Scientist: How does a binder grip an exposed strand whose hydrophobic side chains lie among charged ones? That is the problem at this site on an SH3b domain-containing protein.

The target is: MKRPWAHLACAMLIVAAGGSADAQSGKRVPYWASLAKGEARMRVGPSLDYPASWIYQRRDLPLKVVEVYSNWRKVEDPDGTQGWMHVRLLKDEPTAIVRGGIADMRERPSTGAKLLYRLEPGVVGRVSGCSDGWCSVAVGNQRGYVPAQSLWGAIQ

The starting minibinder, of 73 residues, is: MKIRKFDDDEEIELDFGESAEVELSNGKKVIVNRPDSNYEIPEDDGGFIKVSTEEEKTIVAEKDLNKFLKRLQ

In silico complex, binder last:
Amino acid sequence: MKRPWAHLACAMLIVAAGGSADAQSGKRVPYWASLAKGEARMRVGPSLDYPASWIYQRRDLPLKVVEVYSNWRKVEDPDGTQGWMHVRLLKDEPTAIVRGGIADMRERPSTGAKLLYRLEPGVVGRVSGCSDGWCSVAVGNQRGYVPAQSLWGAIQ
Amino acid sequence: MKIRKFDDDEEIELDFGESAEVELSNGKKVIVNRPDSNYEIPEDDGGFIKVSTEEEKTIVAEKDLNKFLKRLQ
């Protein structure tokens, strides 16, 4: 039979089934962002014509960007709530929030290290890196190591 | 920032860099500190409060401070 099927090779209509690319950030969804403002409206749709569903009052709150539309980003908050924010409300700085219980902040990345502070749920910090189940976290002027399991946000 | 002692109905004002000793209704004394920082301009989310007891040191979000102190009572 002499029907080579090179034309079915042109069925490489491989539409990227993965996440959308965000040309403004250079990232593919999903990706981590954080609130750039101390007040930010989440809207039910990707324009100013849609009503706000939530008002956030936490600078640096970690958010997961799951969809991109023009200058709008669909984000997921720490509670799993999703909605749309203008891209100007977001920044690339990696942050995380203490979730699920109290987190220990230690002087070194070890369970035997000196305990500096216990962090209550809802505490947000800037993340400078994570390795071997520990993240280096800054909360205001206090830096230490926090178990990654206690955090939600840009820990990977 | 205003701190309400639930059992006292007293509010305590903390500026950046200030500390206050708070005696809870169970007699426990705690020190609350709002970290000194020109870097934390108060137009948005507020900061974090350091709470020290004899037994432990805790960081809590400013908005959660009164709830946290109530739990210590």

Colleague: The starting design pairs one of its own strands with the backbone of target R118 and E120, with salt bridges nearby. All structures and outcomes here are computed, not measured.

Scientist: Up, down or flat: how does the binder change E40A affect binding?

Colleague: Down, by prediction. This loop glutamate has no steady target contact, yet with alanine the binder cannot be placed reliably. The contacts don't explain why.

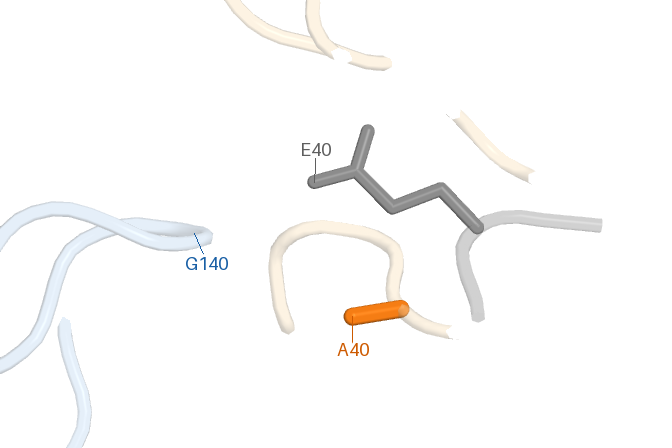
E40A overlaid on the earlier pose with target G140, showing the old side chain in gray, the new in orange and the target in blue. The close-ups each come from a single predicted structure, whose polar contacts are dashed; a bond that most other predictions lack is treated as absent in the text.

Scientist: Would you expect R71P to loosen the binder's hold?

Colleague: Yes, the predicted hold loosens. R71, in the binder's helix, forms a salt bridge with target E120. Proline removes the charge and may distort the helix, and the variant's placement is uncertain.

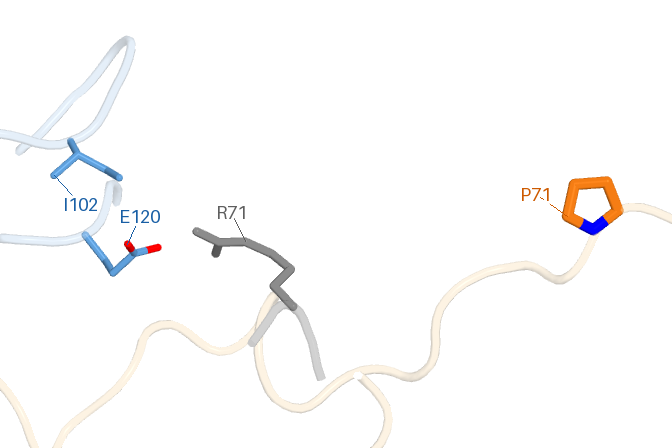
R71P overlaid on the earlier pose, with target I102 and E120.

Scientist: Is D64F deleterious to binding?

Colleague: Yes, it is predicted to be. This helix aspartate only grazes target P121, and phenylalanine leaves no dependable model of the complex. So slight a contact explains little.

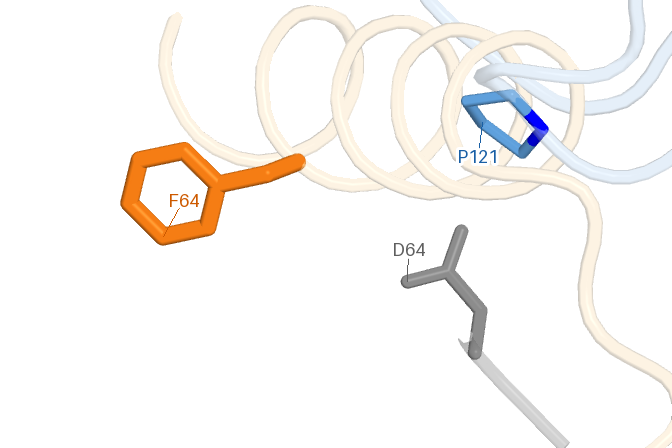
D64F overlaid on the earlier pose, with target P121.

Scientist: Does R71Y send binding up, down or neither?

Colleague: Down, as computed, with the docking uncertain. Tyrosine suits a helix better than proline, but neither can form the salt bridge to target E120, suggesting that the charge matters.

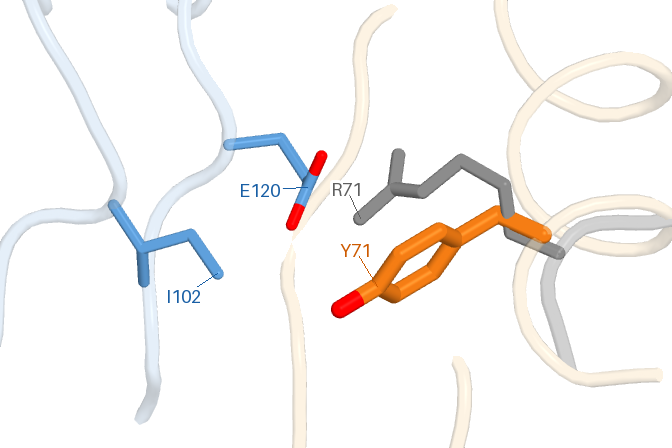
R71Y, with target I102 and E120.

Scientist: Should I59D loosen the hold?

Colleague: Yes, the modelled hold weakens. From the pairing strand, I59 nestles against target Y117, L119, V123 and Q142, while its backbone hydrogen-bonds to R118 and E120. Aspartate yields no convincing fit, probably because burying a charge there is costly.

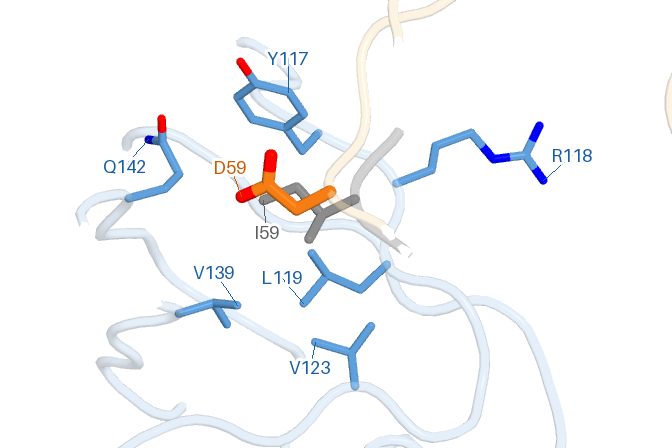
I59D overlaid on the earlier pose, with target Y117, L119, V123 and Q142.

Scientist: Does T58H harm binding?

Colleague: No, it is predicted to be neutral. This strand threonine skims target Y117, R118 and E120. Histidine rests against R118 and hydrogen-bonds to E120, while binder Y39 gains contact with target R59 and D60, and binder I59 with target V139. These additions bring no clear benefit, so the start remains the running best.

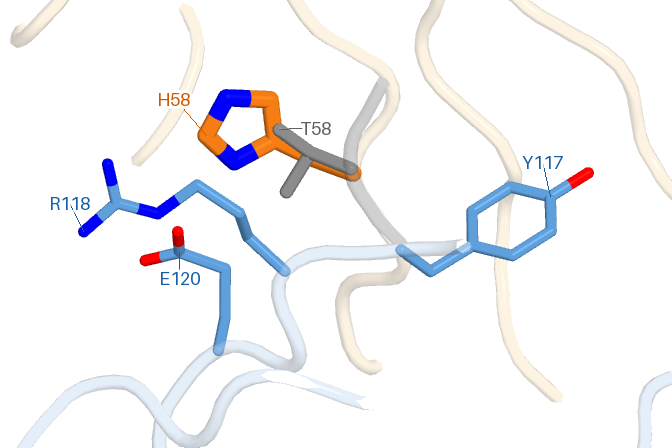
T58H, with target Y117, R118 and E120.

Scientist: Up, down or flat for F48Y?

Colleague: Flat, by prediction, so phenylalanine stays. From the binder's preceding strand, F48 touches target R58, V123, V124 and V139. Tyrosine keeps the valine contacts, loses R58 and hydrogen-bonds to the V124 backbone, perhaps an even trade.

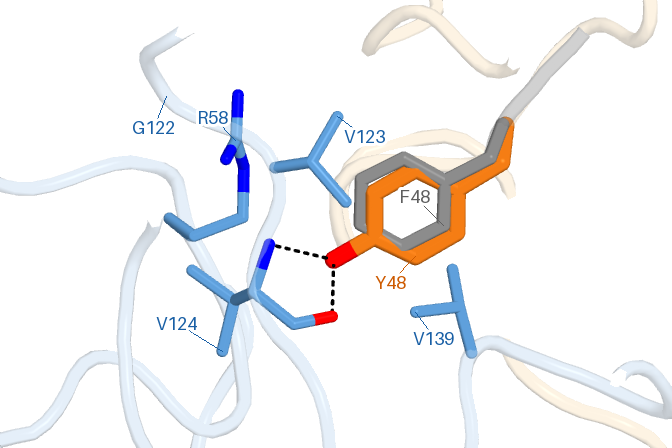
F48Y, with target R58, V123, V124 and V139.

Scientist: Would you expect A61L to loosen the hold?

Colleague: No, it tightens the predicted hold and becomes the running best. Alanine, on the pairing strand, hardly reaches target R58 and V123. Leucine lies against both and G122, plausibly filling spare room. Binder G46 also gains a backbone hydrogen bond to target R58, and binder I59 reaches target V139.

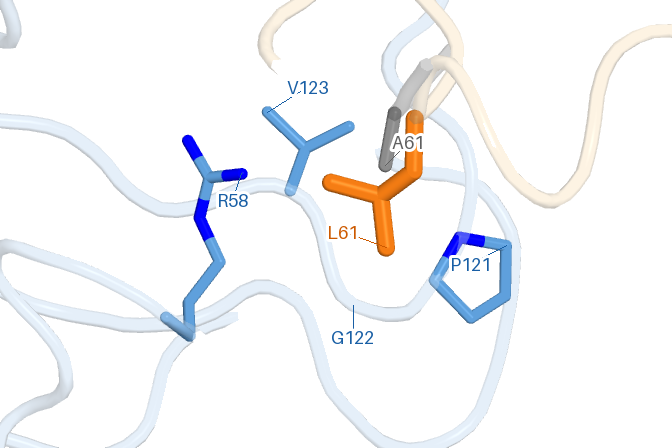
A61L, with target R58, G122 and V123.

Scientist: Is adding I41Y deleterious?

Colleague: No, it is computed to be advantageous and is carried forward. The loop isoleucine has no lasting target contact, whereas tyrosine leans on target R59, and aromatic rings often suit arginine. Binder D45 gains a backbone hydrogen bond with target Q57 as binder G46 loses its bond to R58, and binder F48 trades target V123 and V124 for G140. The benefit may lie in this wider rearrangement.

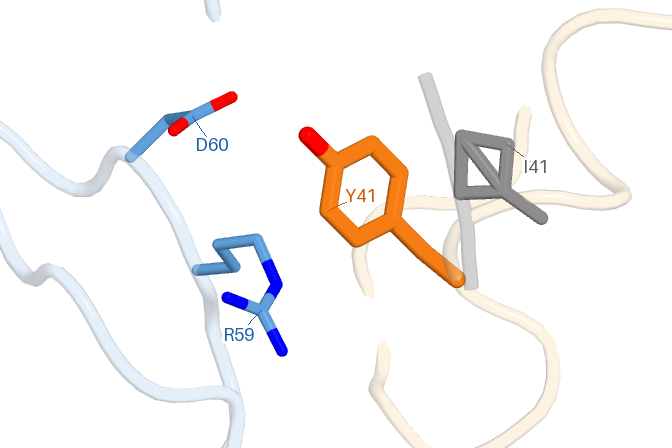
I41Y, with target R59 and D60.

Scientist: And Y41F: up, down or flat?

Colleague: Predicted binding is flat. Either ring meets target R59, so the hydroxyl seems dispensable. The running best keeps tyrosine.

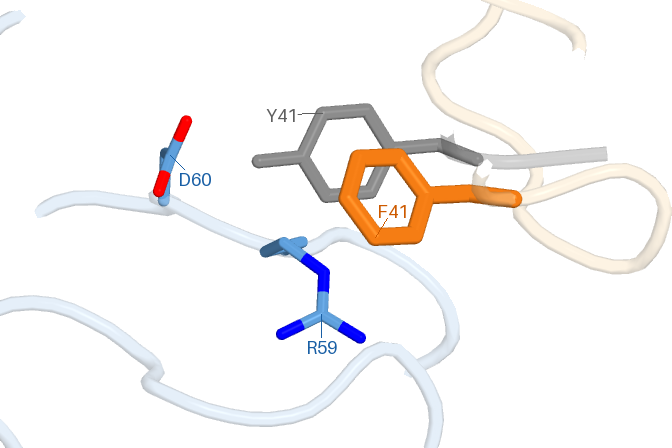
Y41F, with target R59 and D60.

Scientist: Would K57V weaken the grip?

Colleague: No, the modelled grip tightens, and valine joins the running best. Both residues touch target Y117 and pair with the R118 backbone, while binder K50 loses its Y117 contact. The contacts don't explain the gain, though valine favors strands and removes a positive charge near target R118.

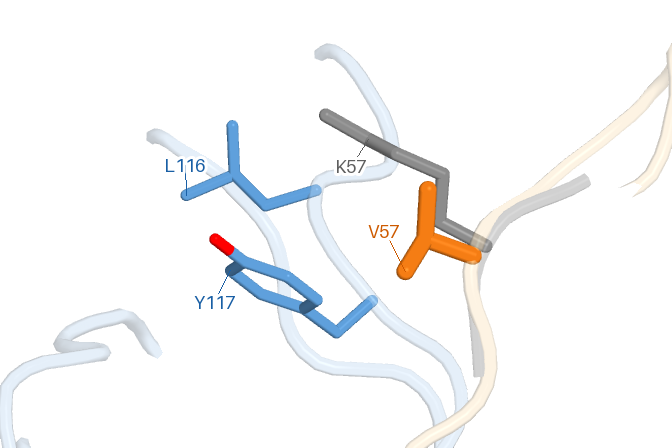
K57V, with target L116 and Y117.

Scientist: Is D44T deleterious?

Colleague: Yes, according to the prediction. In the running best, this loop aspartate sits against target G38 and Q57, whereas threonine only brushes Q57. Binder D45 loses its backbone bond to Q57 and binder L61 loses target V123, so the branched side chain may reshape the loop.

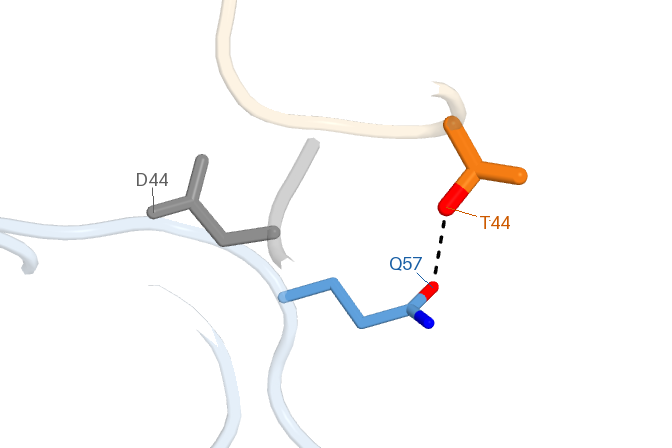
D44T with target Q57, the old binder overlaid on the new pose.

Scientist: Which way does T58I move binding, if at all?

Colleague: Down, as modelled. Both side chains contact target R118, but binder I59 loses target V139. Since histidine is tolerated in the starting design, this position beside charged target residues may prefer a polar side chain.

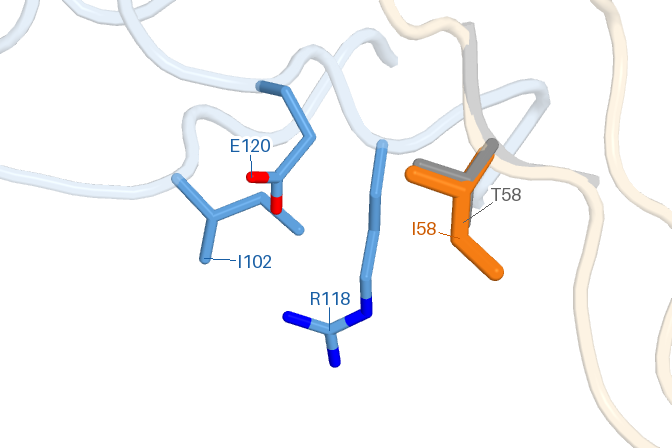
T58I, with target I102, R118 and E120.

Scientist: Would you expect I59H to loosen the hold?

Colleague: Yes, the predicted hold loosens greatly. Isoleucine now fits among target Y117, L119, V123, V139 and Q142, and with histidine no trustworthy arrangement emerges. Like aspartate, a polar ring probably matches this largely hydrophobic patch poorly.

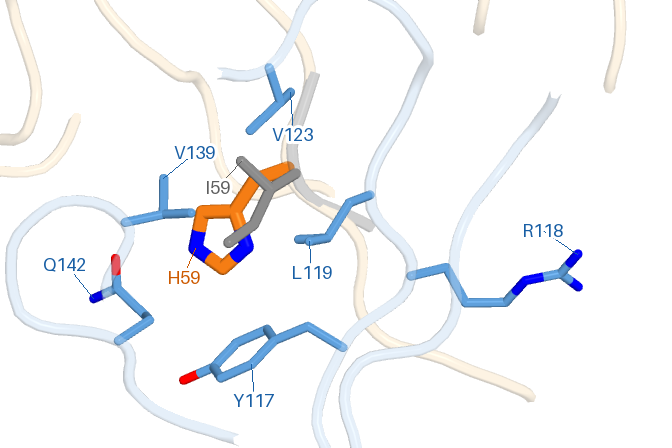
I59H overlaid on the earlier pose, with target Y117, L119, V123, V139 and Q142.

Scientist: Is E56R harmful to binding?

Colleague: Yes, it is expected to be. This loop glutamate forms a salt bridge with target R118. Arginine still touches R118 but brings like charges together, presumably turning attraction into repulsion.

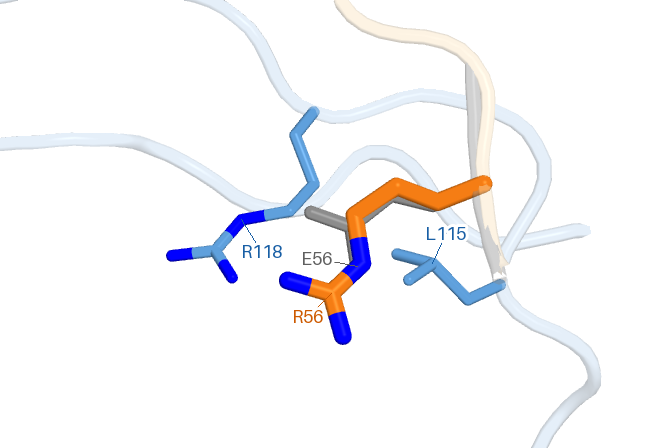
E56R, with target L115 and R118.

Scientist: Up, down or flat for K50I?

Colleague: Up, by prediction, and the change is kept. On the same binder strand as F48, both lysine and isoleucine lie against target Q142. No new contact accounts for the gain, but isoleucine may steady the strand and be easier to bury.

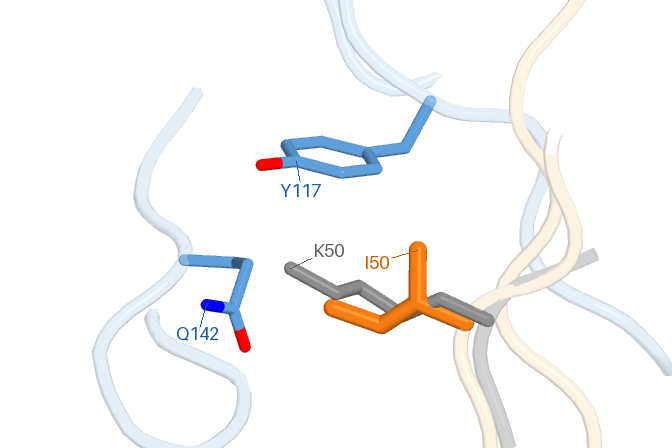
K50I, with target Y117 and Q142.

Scientist: Which design is best overall?

Colleague: The one carrying I41Y+K50I+K57V+A61L. It is predicted to bind far better than the start, with a confidently modelled interface.

Its sequence is: MKIRKFDDDEEIELDFGESAEVELSNGKKVIVNRPDSNYEYPEDDGGFIIVSTEEEVTIVLEKDLNKFLKRLQ

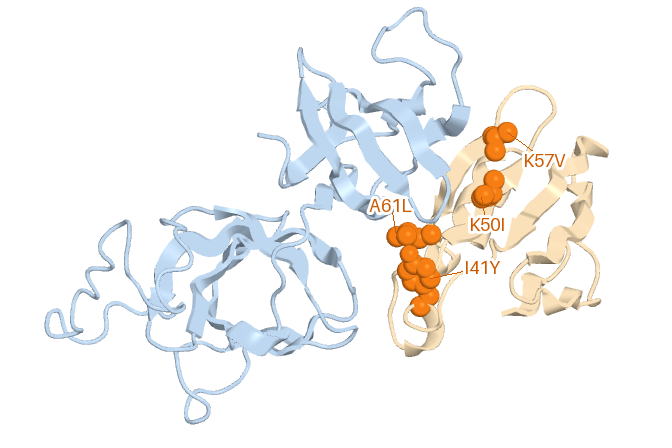
The final complex, with the target pale blue, the binder pale orange and the side chains of I41Y+K50I+K57V+A61L as orange spheres.

Scientist: So what does this target want from a binder?

Colleague: The predictions favor a strand paired with the backbone of target R118 and E120, carrying aliphatic side chains: binder I59 in the central hydrophobic patch, V57 against target Y117, and L61 against target G122 and V123. Alongside, they favor isoleucine at binder position 50 and accept either phenylalanine or tyrosine at 48. An aromatic ring is also favored at 41, although its contact with target R59 is absent from the final model.

Around that core, they favor complementary charges: binder E56 for target R118 and binder R71 for target E120. Binder E43 and D44 also pair with target R59 in the final model. The predictions argue against charged or polar residues at binder position 59, a positive charge at 56, losing the charge at 71, threonine at 44 and isoleucine at 58. They also favor keeping binder E40 and D64, for reasons the contacts leave open.